# Side-chain recognition between a minibinder and a GLPGLI family protein

The target was a GLPGLI family protein from Bacteroidota.

Target sequence: MNTFKTLFLIIVSISLTSYSQQSNQIAEAFNLENAIMVDAPKLIDEPYNIMFNIETSENNTHYLVISMELNNNSYFVSPNAKRAFKGKFYMDLGSYKDSDFDGTIIENPLSVEEVDMHPFINGTVNWVRENTTYKQALKVKSTDNFEVFGRIQFTIEPRCTLEDIPFAITCKDGVLKISSPKC

Starting binder sequence: NNLGGKMFEFKNGKVRVRIKVLEVDEDKKELYAMVYVNDKPDDVDLTFKEFKELLEKAKEYVKSQ

This is the structural model for those sequences.
Amino acid sequence: MNTFKTLFLIIVSISLTSYSQQSNQIAEAFNLENAIMVDAPKLIDEPYNIMFNIETSENNTHYLVISMELNNNSYFVSPNAKRAFKGKFYMDLGSYKDSDFDGTIIENPLSVEEVDMHPFINGTVNWVRENTTYKQALKVKSTDNFEVFGRIQFTIEPRCTLEDIPFAITCKDGVLKISSPKC
Amino acid sequence: NNLGGKMFEFKNGKVRVRIKVLEVDEDKKELYAMVYVNDKPDDVDLTFKEFKELLEKAKEYVKSQ
């Protein structure tokens, strides 16, 4: 009992300390004289809701369906943005013999590319500013029961947090279901 | 609630540049940051050297405005 609680508290403490130390280590490592550190804008509670579903089309194609509901004028970068960077909407499925993604993600409504003449970074970005549904076809490679794991990653603005949302797809007696701690 | 972070800020009466580091990879000496120019964001994946250069560029840009 006490050893387990002690280990739990140590794990939590290490995590919190690591995040705080990361910010301080950056300031020290870069020797940023005359840099002004400010607090981020007030945090937005619940900047989005994410919902997962499996849909099966008339031709027996299975789709992972992700519904993004945006709150408080929040927004993120579309998976269709041409530049490669960590913060755009990214969906990954682990390497499994039983299931894989088939083809590219479908975005509806389709995001519009915005030209951002950023003084330090030139390019275009597809900002998603309205409720959007993503559909990803699944290739089911097994008739057996199985479970596969994946995740969704994106930066949500203006809160400016890198989100990491795990999900699981199960097949039991030919029926696909999806679950996530956030659903 | 997500833990709020600190940002690097450079500003004058006309323009504000803010930079927030979201993730650091110490082994690769790389980081992921968001840069805001008057609240317009853009993502950057940078080496530590490139990030130091970005901070100097932001300082110079604000001074030039």

All structures and binding effects described here were computed, and experiments might show something different.

## Strands and helix along the target's loops

The first design changed binder Tyr36 to Lys and Asp42 to Ser. Tyr36, on the third strand, had hydrogen-bonded to target Glu157 and rested against Cys160. Asp42, on the fourth, had formed a salt bridge with target Arg83 but lay close to the like charge of Asp116. Together the mutations were expected to raise affinity greatly, and this design became the incumbent, the basis for further mutations.

Lys36 formed a salt bridge with target Glu157 and a hydrogen bond to the Pro158 backbone. Ser42 hydrogen-bonded to both target Arg83 and Asp116, while staying against His118 and Ile121. A hydroxyl can donate and accept hydrogen bonds, so it plausibly suited this site of mixed charge, although this comparison alone could not apportion the gain.

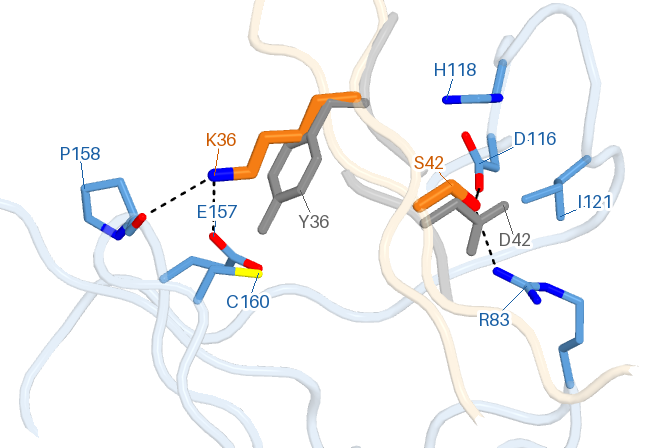
Binder Tyr36 to Lys and Asp42 to Ser, with old side chains in gray, new ones in orange, and target residues including Arg83, Asp116 and Glu157 in blue. Here and below, any dashes link polar atoms that lie close in one sampled model; the text follows the consensus of the predictions, so the two can differ.

On the binder's helix, Leu55 to Val was paired with Lys57 to Arg. The original residues had touched target Leu32 and Phe120, respectively. Predicted association was on par with the incumbent, which was retained. Both replacements kept those partners, suggesting that a smaller aliphatic group and another long cation could do the same jobs.

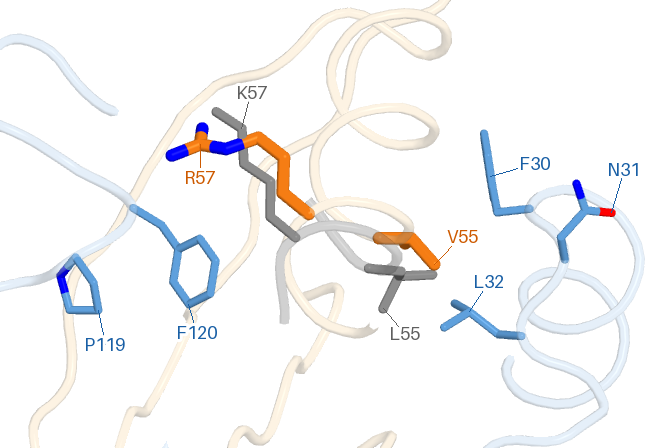
Binder Leu55 to Val and Lys57 to Arg, with target Phe30, Leu32 and Phe120.

The next design combined binder Glu9 to Asp with Asp45 to Arg. Glu9, on the first strand, had paired its backbone with target Ile36 and touched Val38. Asp45, on the fourth, had lain against target Phe85 and Lys86, hydrogen-bonding to the latter's backbone. The computed binding outlook was strongly negative.

Asp9 preserved its contacts, whereas Arg45 found no stable partner. The charge reversal beside target Lys86 was the likelier cause, though it was not tested alone.

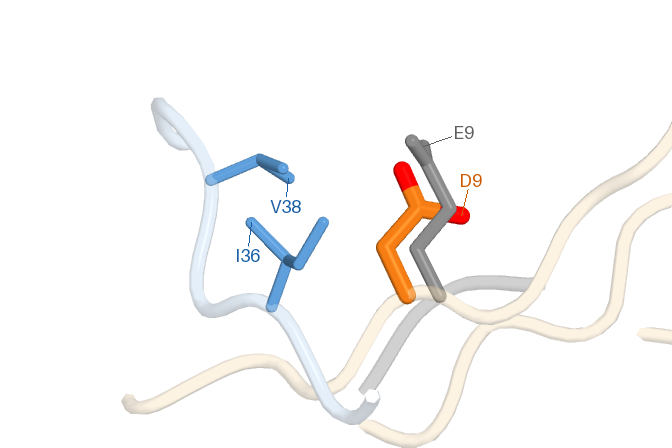
Binder Glu9 to Asp, with target Ile36 and Val38.

Binder Asp43 to Phe altered a fourth-strand residue that had touched target Phe85 and hydrogen-bonded through its backbone to Arg83. Judged against the incumbent, the variant's modelled hold was neither firmer nor looser. Phe43 kept both contacts and reached target Val77, Trp127, Thr155 and Glu157, but binder Met34 and Lys36 lost some of theirs. The added burial may have been offset by disturbing these neighbors.

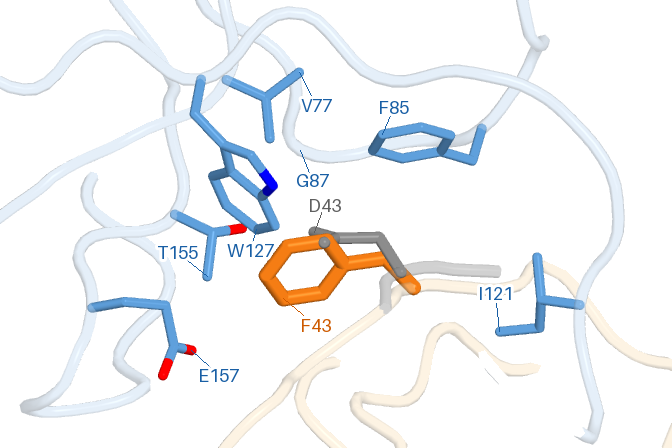
Binder Asp43 to Phe, among target Val77, Phe85, Trp127, Thr155 and Glu157.

## The sheet and the helix face beside target Phe120

Binder Met34 to Tyr was made together with Ala58 to Ile. Met34, on the third strand, had rested against target Glu157 and Cys160, while the helical Ala58 only grazed target Phe120. With both swapped in, the design was predicted to be a much weaker binder. Tyr34 added contact with target Thr155, and Ile58 met Phe120 more fully, so the contacts offered no ready explanation.

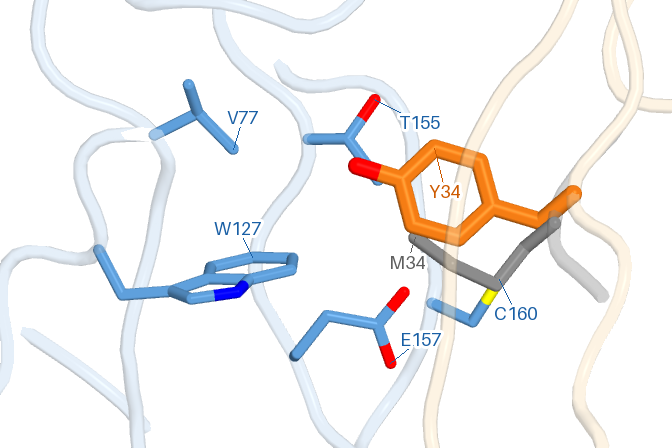
Binder Met34 to Tyr, with target Trp127, Thr155, Glu157 and Cys160.

Binder Ala58 to Val, made alone, enlarged the same helical residue at the fringe of target Phe120. Recognition was expected to continue unaltered. Valine settled against the aromatic ring, but perhaps added little because binder Val17, Val37 and Tyr61 were among several residues already around it.

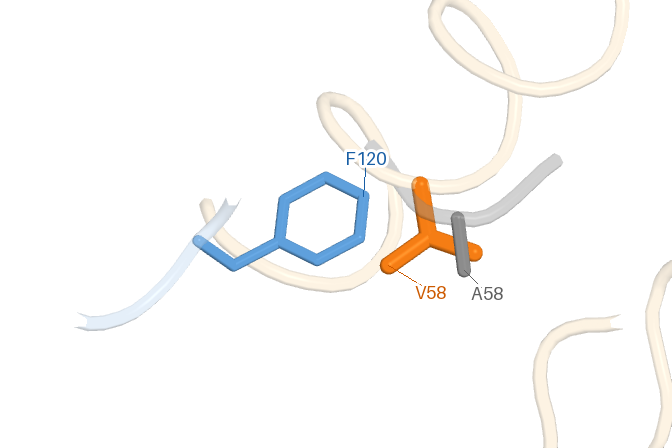
Binder Ala58 to Val, beside target Phe120.

On the first strand, binder Gly5 to Phe placed a side chain on a residue that had shared a backbone hydrogen bond with target Ala40. The mutation was expected to leave affinity intact. The bond survived and the ring gained no target partner, consistent with a position that contributed through its main chain.

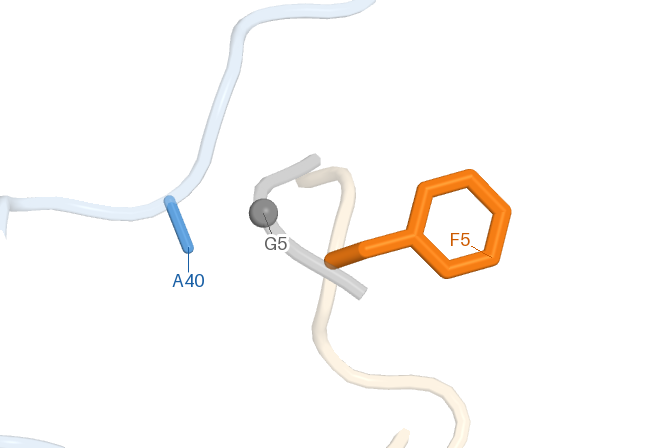
Binder Gly5 to Phe near target Ala40, with the old binder laid onto the new pose.

Binder Ala58 to Ile was then examined alone, again replacing the methyl group that had just reached target Phe120. Computed association matched that of the incumbent. Like valine, isoleucine made fuller contact with the ring to no evident benefit. Its neutrality pointed to Tyr34 as the liability in the earlier pair.

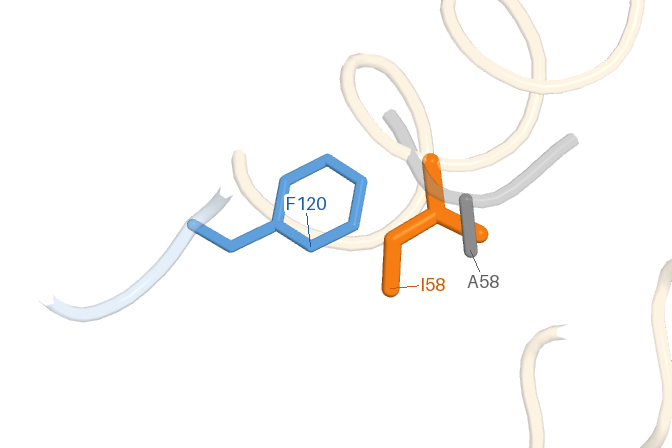
Binder Ala58 to Ile, beside target Phe120.

## The central strands facing target Cys160, Lys86 and His118

Binder Lys20 to Gly removed a second-strand side chain that had lain along target Cys160 and hydrogen-bonded to its backbone. The predicted binding outlook was strongly negative. The variant could not be placed reliably on the target, so its contacts remained uncertain. Glycine may have both removed an anchor and made the strand more flexible.

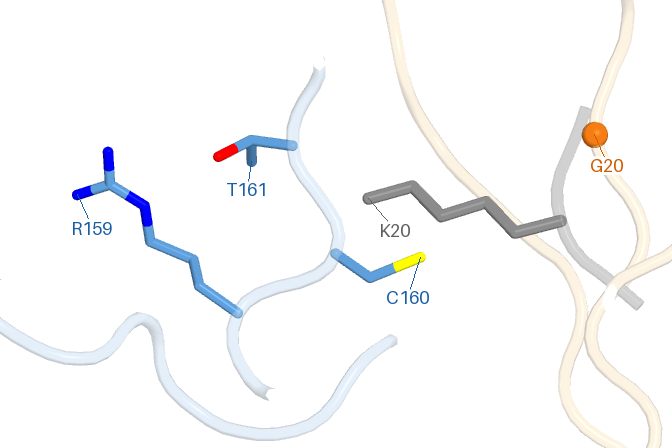
Binder Lys20 to Gly near target Arg159, Cys160 and Thr161, with the variant laid onto the earlier design's pose.

Binder Met34 to Tyr was next made singly, replacing the flexible chain that had touched target Glu157 and Cys160. Against the incumbent, its modelled hold was far looser. Tyrosine kept both partners, reached target Thr155 and even hydrogen-bonded to Glu157, while binder Pro41 and Asp45 lost contact with the side of target Tyr75 and packing with Lys86, respectively. This mutation sufficed for a large penalty, possibly because a rigid ring could not adapt to the space as methionine did.

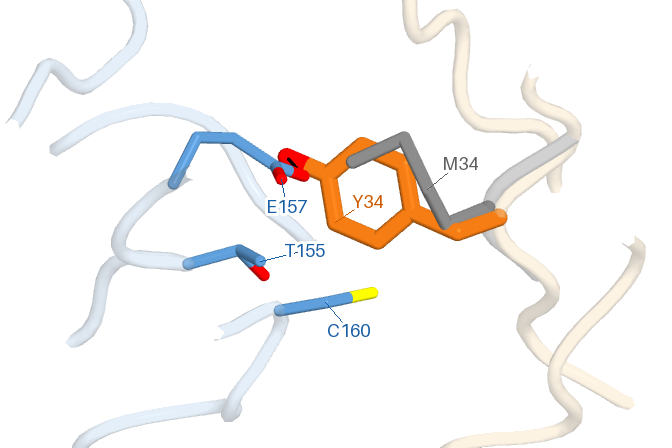
Binder Met34 to Tyr, with target Thr155, Glu157 and Cys160.

Binder Glu23 to Gly trimmed a second-strand residue that had formed a salt bridge with target Lys86 and touched Leu162. The swap gave a weaker predicted binder. Gly23 made no lasting contact with the target, and the cost probably reflected the missing charge pair and packing, perhaps compounded by glycine's low preference for strands.

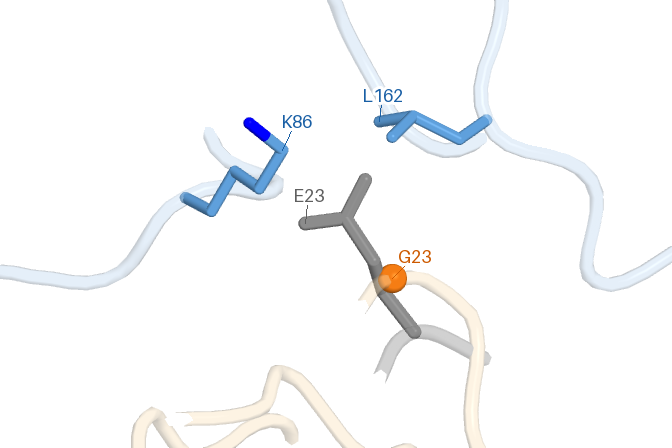
Binder Glu23 to Gly, with target Lys86 and Leu162.

Another design joined binder Tyr32 to Leu with Phe48 to Tyr. Tyr32, on the third strand, had contacted target Lys86, Gly87 and Leu162 and hydrogen-bonded to Thr155. The helical Phe48 had touched target Phe30. Recognition was predicted to deteriorate sharply.

Tyr48 still met target Phe30, but Leu32 reached neither Gly87 nor Thr155. Losing the long ring and its hydroxyl at position 32 seemed the likelier cause, although the mutations were not separated.

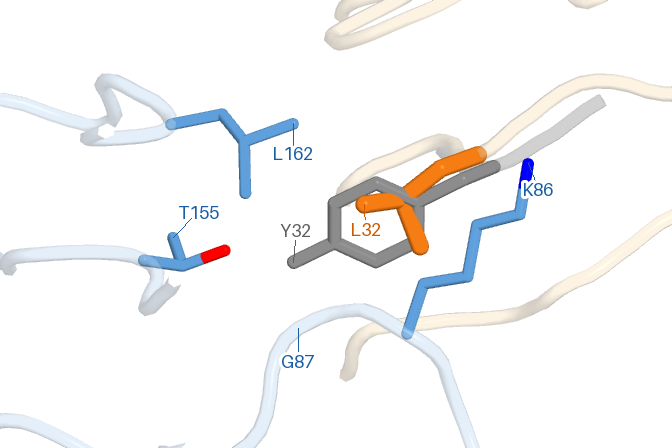
Binder Tyr32 to Leu, with target Lys86, Gly87, Thr155 and Leu162.

Binder Val35 to Met was accompanied by Lys52 to Gln. Val35, on the third strand, had sat against target His118 and Ile121, with its backbone hydrogen-bonded to His118. Lys52, on the helix, had brushed target Phe30. The pair was expected to lower affinity greatly.

Met35 extended to target Phe120 but lost the hydrogen bond, while Gln52 lay against target Phe30. A longer side chain at position 35 may have shifted the target's loop, though a contribution from Gln52 could not be excluded.

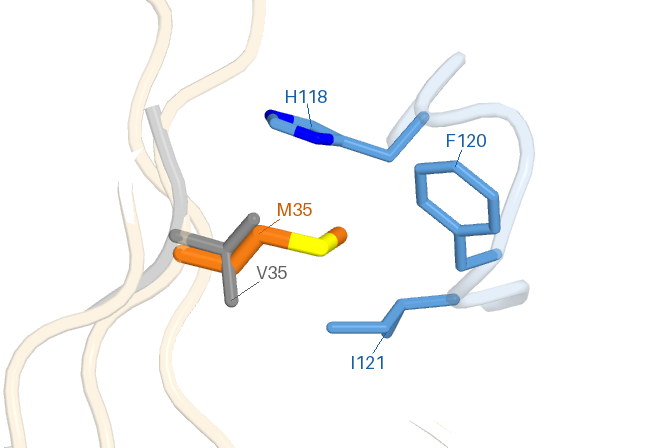
Binder Val35 to Met, with target His118, Phe120 and Ile121.

Binder Lys36 to Tyr restored the starting residue while retaining Ser42. The lysine had paired with target Glu157, bonded to the Pro158 backbone and touched Cys160. Predicted association was on par with the incumbent, so Lys36 stayed.

Tyrosine again hydrogen-bonded to target Glu157 and rested on Cys160, apparently an adequate substitute. Because this variant differed from the start only at position 42, it indicated that Asp42 to Ser had supplied most of the first design's gain, probably by replacing repulsion from target Asp116 with a hydrogen bond.

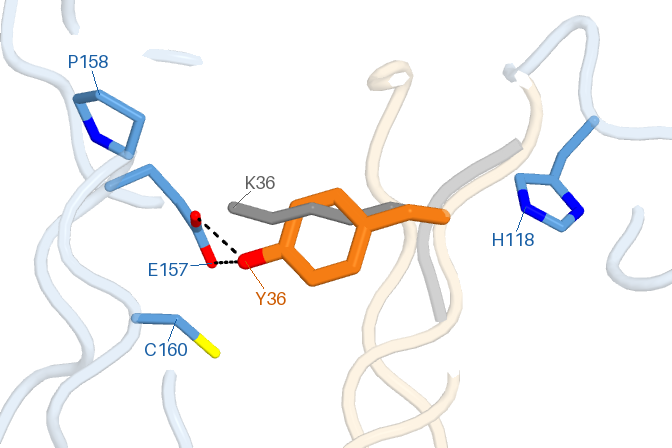
Binder Lys36 to Tyr, with target His118, Glu157, Pro158 and Cys160.

## The rim and the face toward target Glu157 and Phe85

Binder Asn1 to Met was combined with Lys57 to Val. The terminal Asn1 had lacked a regular partner, and Lys57 had lain against target Phe120. The computed binding outlook was negative. Met1 only skimmed target Gln25, and although Val57 still touched Phe120, binder Leu54 no longer did. Valine's poor fit to helices may have mattered, but neither mutation was isolated.

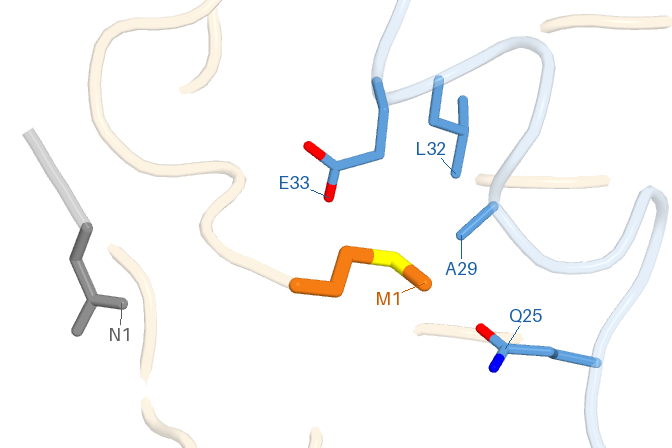
Binder Asn1 to Met near target Gln25, Ala29, Leu32 and Glu33, with the old binder laid onto the new pose.

Binder Met34 to His came with Lys59 to His. Met34 had contacted target Glu157 and Cys160, and the helical Lys59 had been marginally in reach of target Asn34. The variant's modelled hold was far looser than the incumbent's.

His59 rested against target Asn34. His34 hydrogen-bonded to target Glu157, while binder Lys36 lost its bonds to Glu157 and Pro158. As with tyrosine, a ring at position 34 may have unsettled nearby contacts, though His59 could have shared the blame.

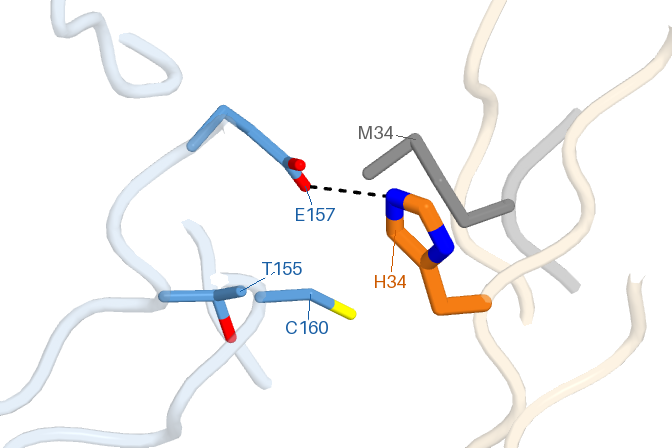
Binder Met34 to His, with target Thr155, Glu157 and Cys160.

Binder Glu26 to Val was paired with Ala58 to Leu. Glu26, in a loop, had made no persistent target contact, and Ala58 had grazed target Phe120. Recognition was expected to deteriorate. Val26 reached target Ile11 and Leu58 met target Phe120, but binder Val17 and Val37 lost touch with that ring. Leucine may have displaced these neighbors, although the loop mutation's role remained unresolved.

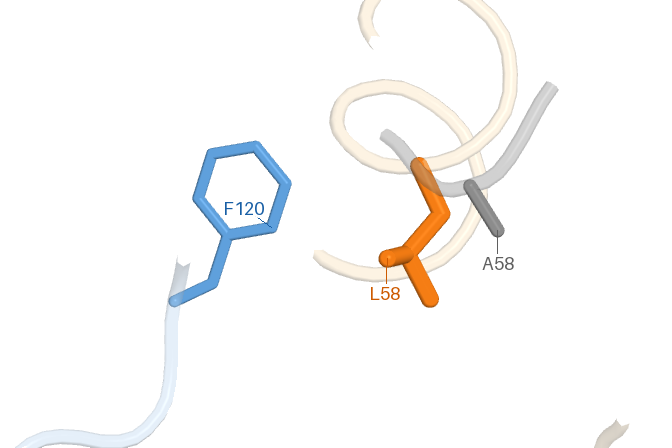
Binder Ala58 to Leu, beside target Phe120.

Binder Asp43 to Pro changed the fourth-strand residue that had touched target Phe85 and bonded through its backbone to Arg83. The mutation was expected to raise affinity, and this design became the incumbent.

Pro43 kept both interactions and added target Val125 and Trp127, while binder Met34 also gained contact with Trp127. Since phenylalanine here had been neutral, hydrophobicity alone seemed an insufficient explanation. Proline's compact ring probably fitted the nonpolar patch without crowding its neighbors, and may also have steadied the backbone.

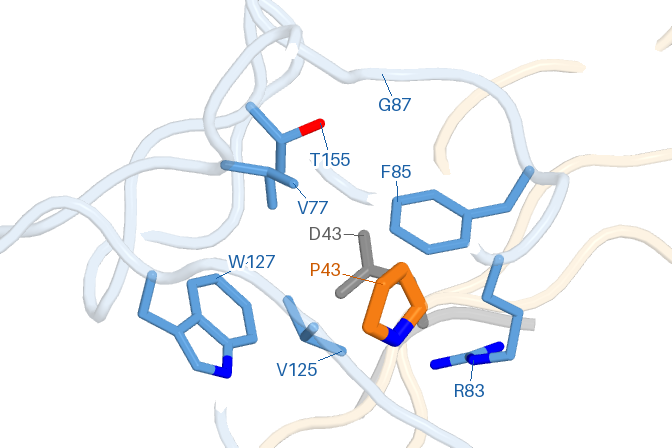
Binder Asp43 to Pro, among target Arg83, Phe85, Val125 and Trp127.

## The interface as a whole

The best design carried Tyr36 to Lys, Asp42 to Ser and Asp43 to Pro. It was predicted to bind far better than the start, with a confidently modelled interface.

Final binder sequence: NNLGGKMFEFKNGKVRVRIKVLEVDEDKKELYAMVKVNDKPSPVDLTFKEFKELLEKAKEYVKSQ

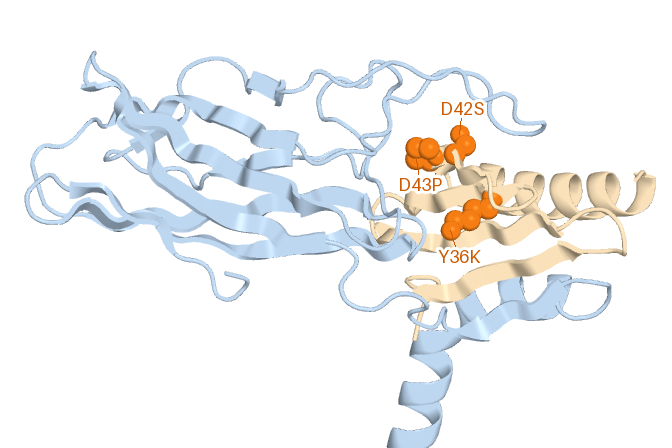
The whole final complex, with the target in pale blue, the binder in pale orange, and side chains that differ from the start as orange spheres.

In the modelled complex, the binder's first strand paired through its backbone with target Ile36, Val38 and Ala40, while the other strands engaged the target's loops. The predictions favored a small, neutral hydrogen-bonding residue at binder position 42, between target Arg83 and Asp116, and proline at 43, against target Phe85 and Trp127. At binder position 36, either lysine or tyrosine served target Glu157.

They also favored keeping the binder's flexible Met34, its long Lys20 beside target Cys160, and its acidic Glu23 opposite target Lys86. Paired mutations gave less direct support for keeping the binder's aromatic Tyr32, compact Val35 and acidic Asp45.

The choices to avoid in the binder, by these predictions, were glycine at 20 or 23, tyrosine and probably histidine at 34, and probably a positive charge at 45. Extra nonpolar bulk at 5 or 58 brought no predicted gain. Added contact appeared to help only where the side chain matched the local charge and shape.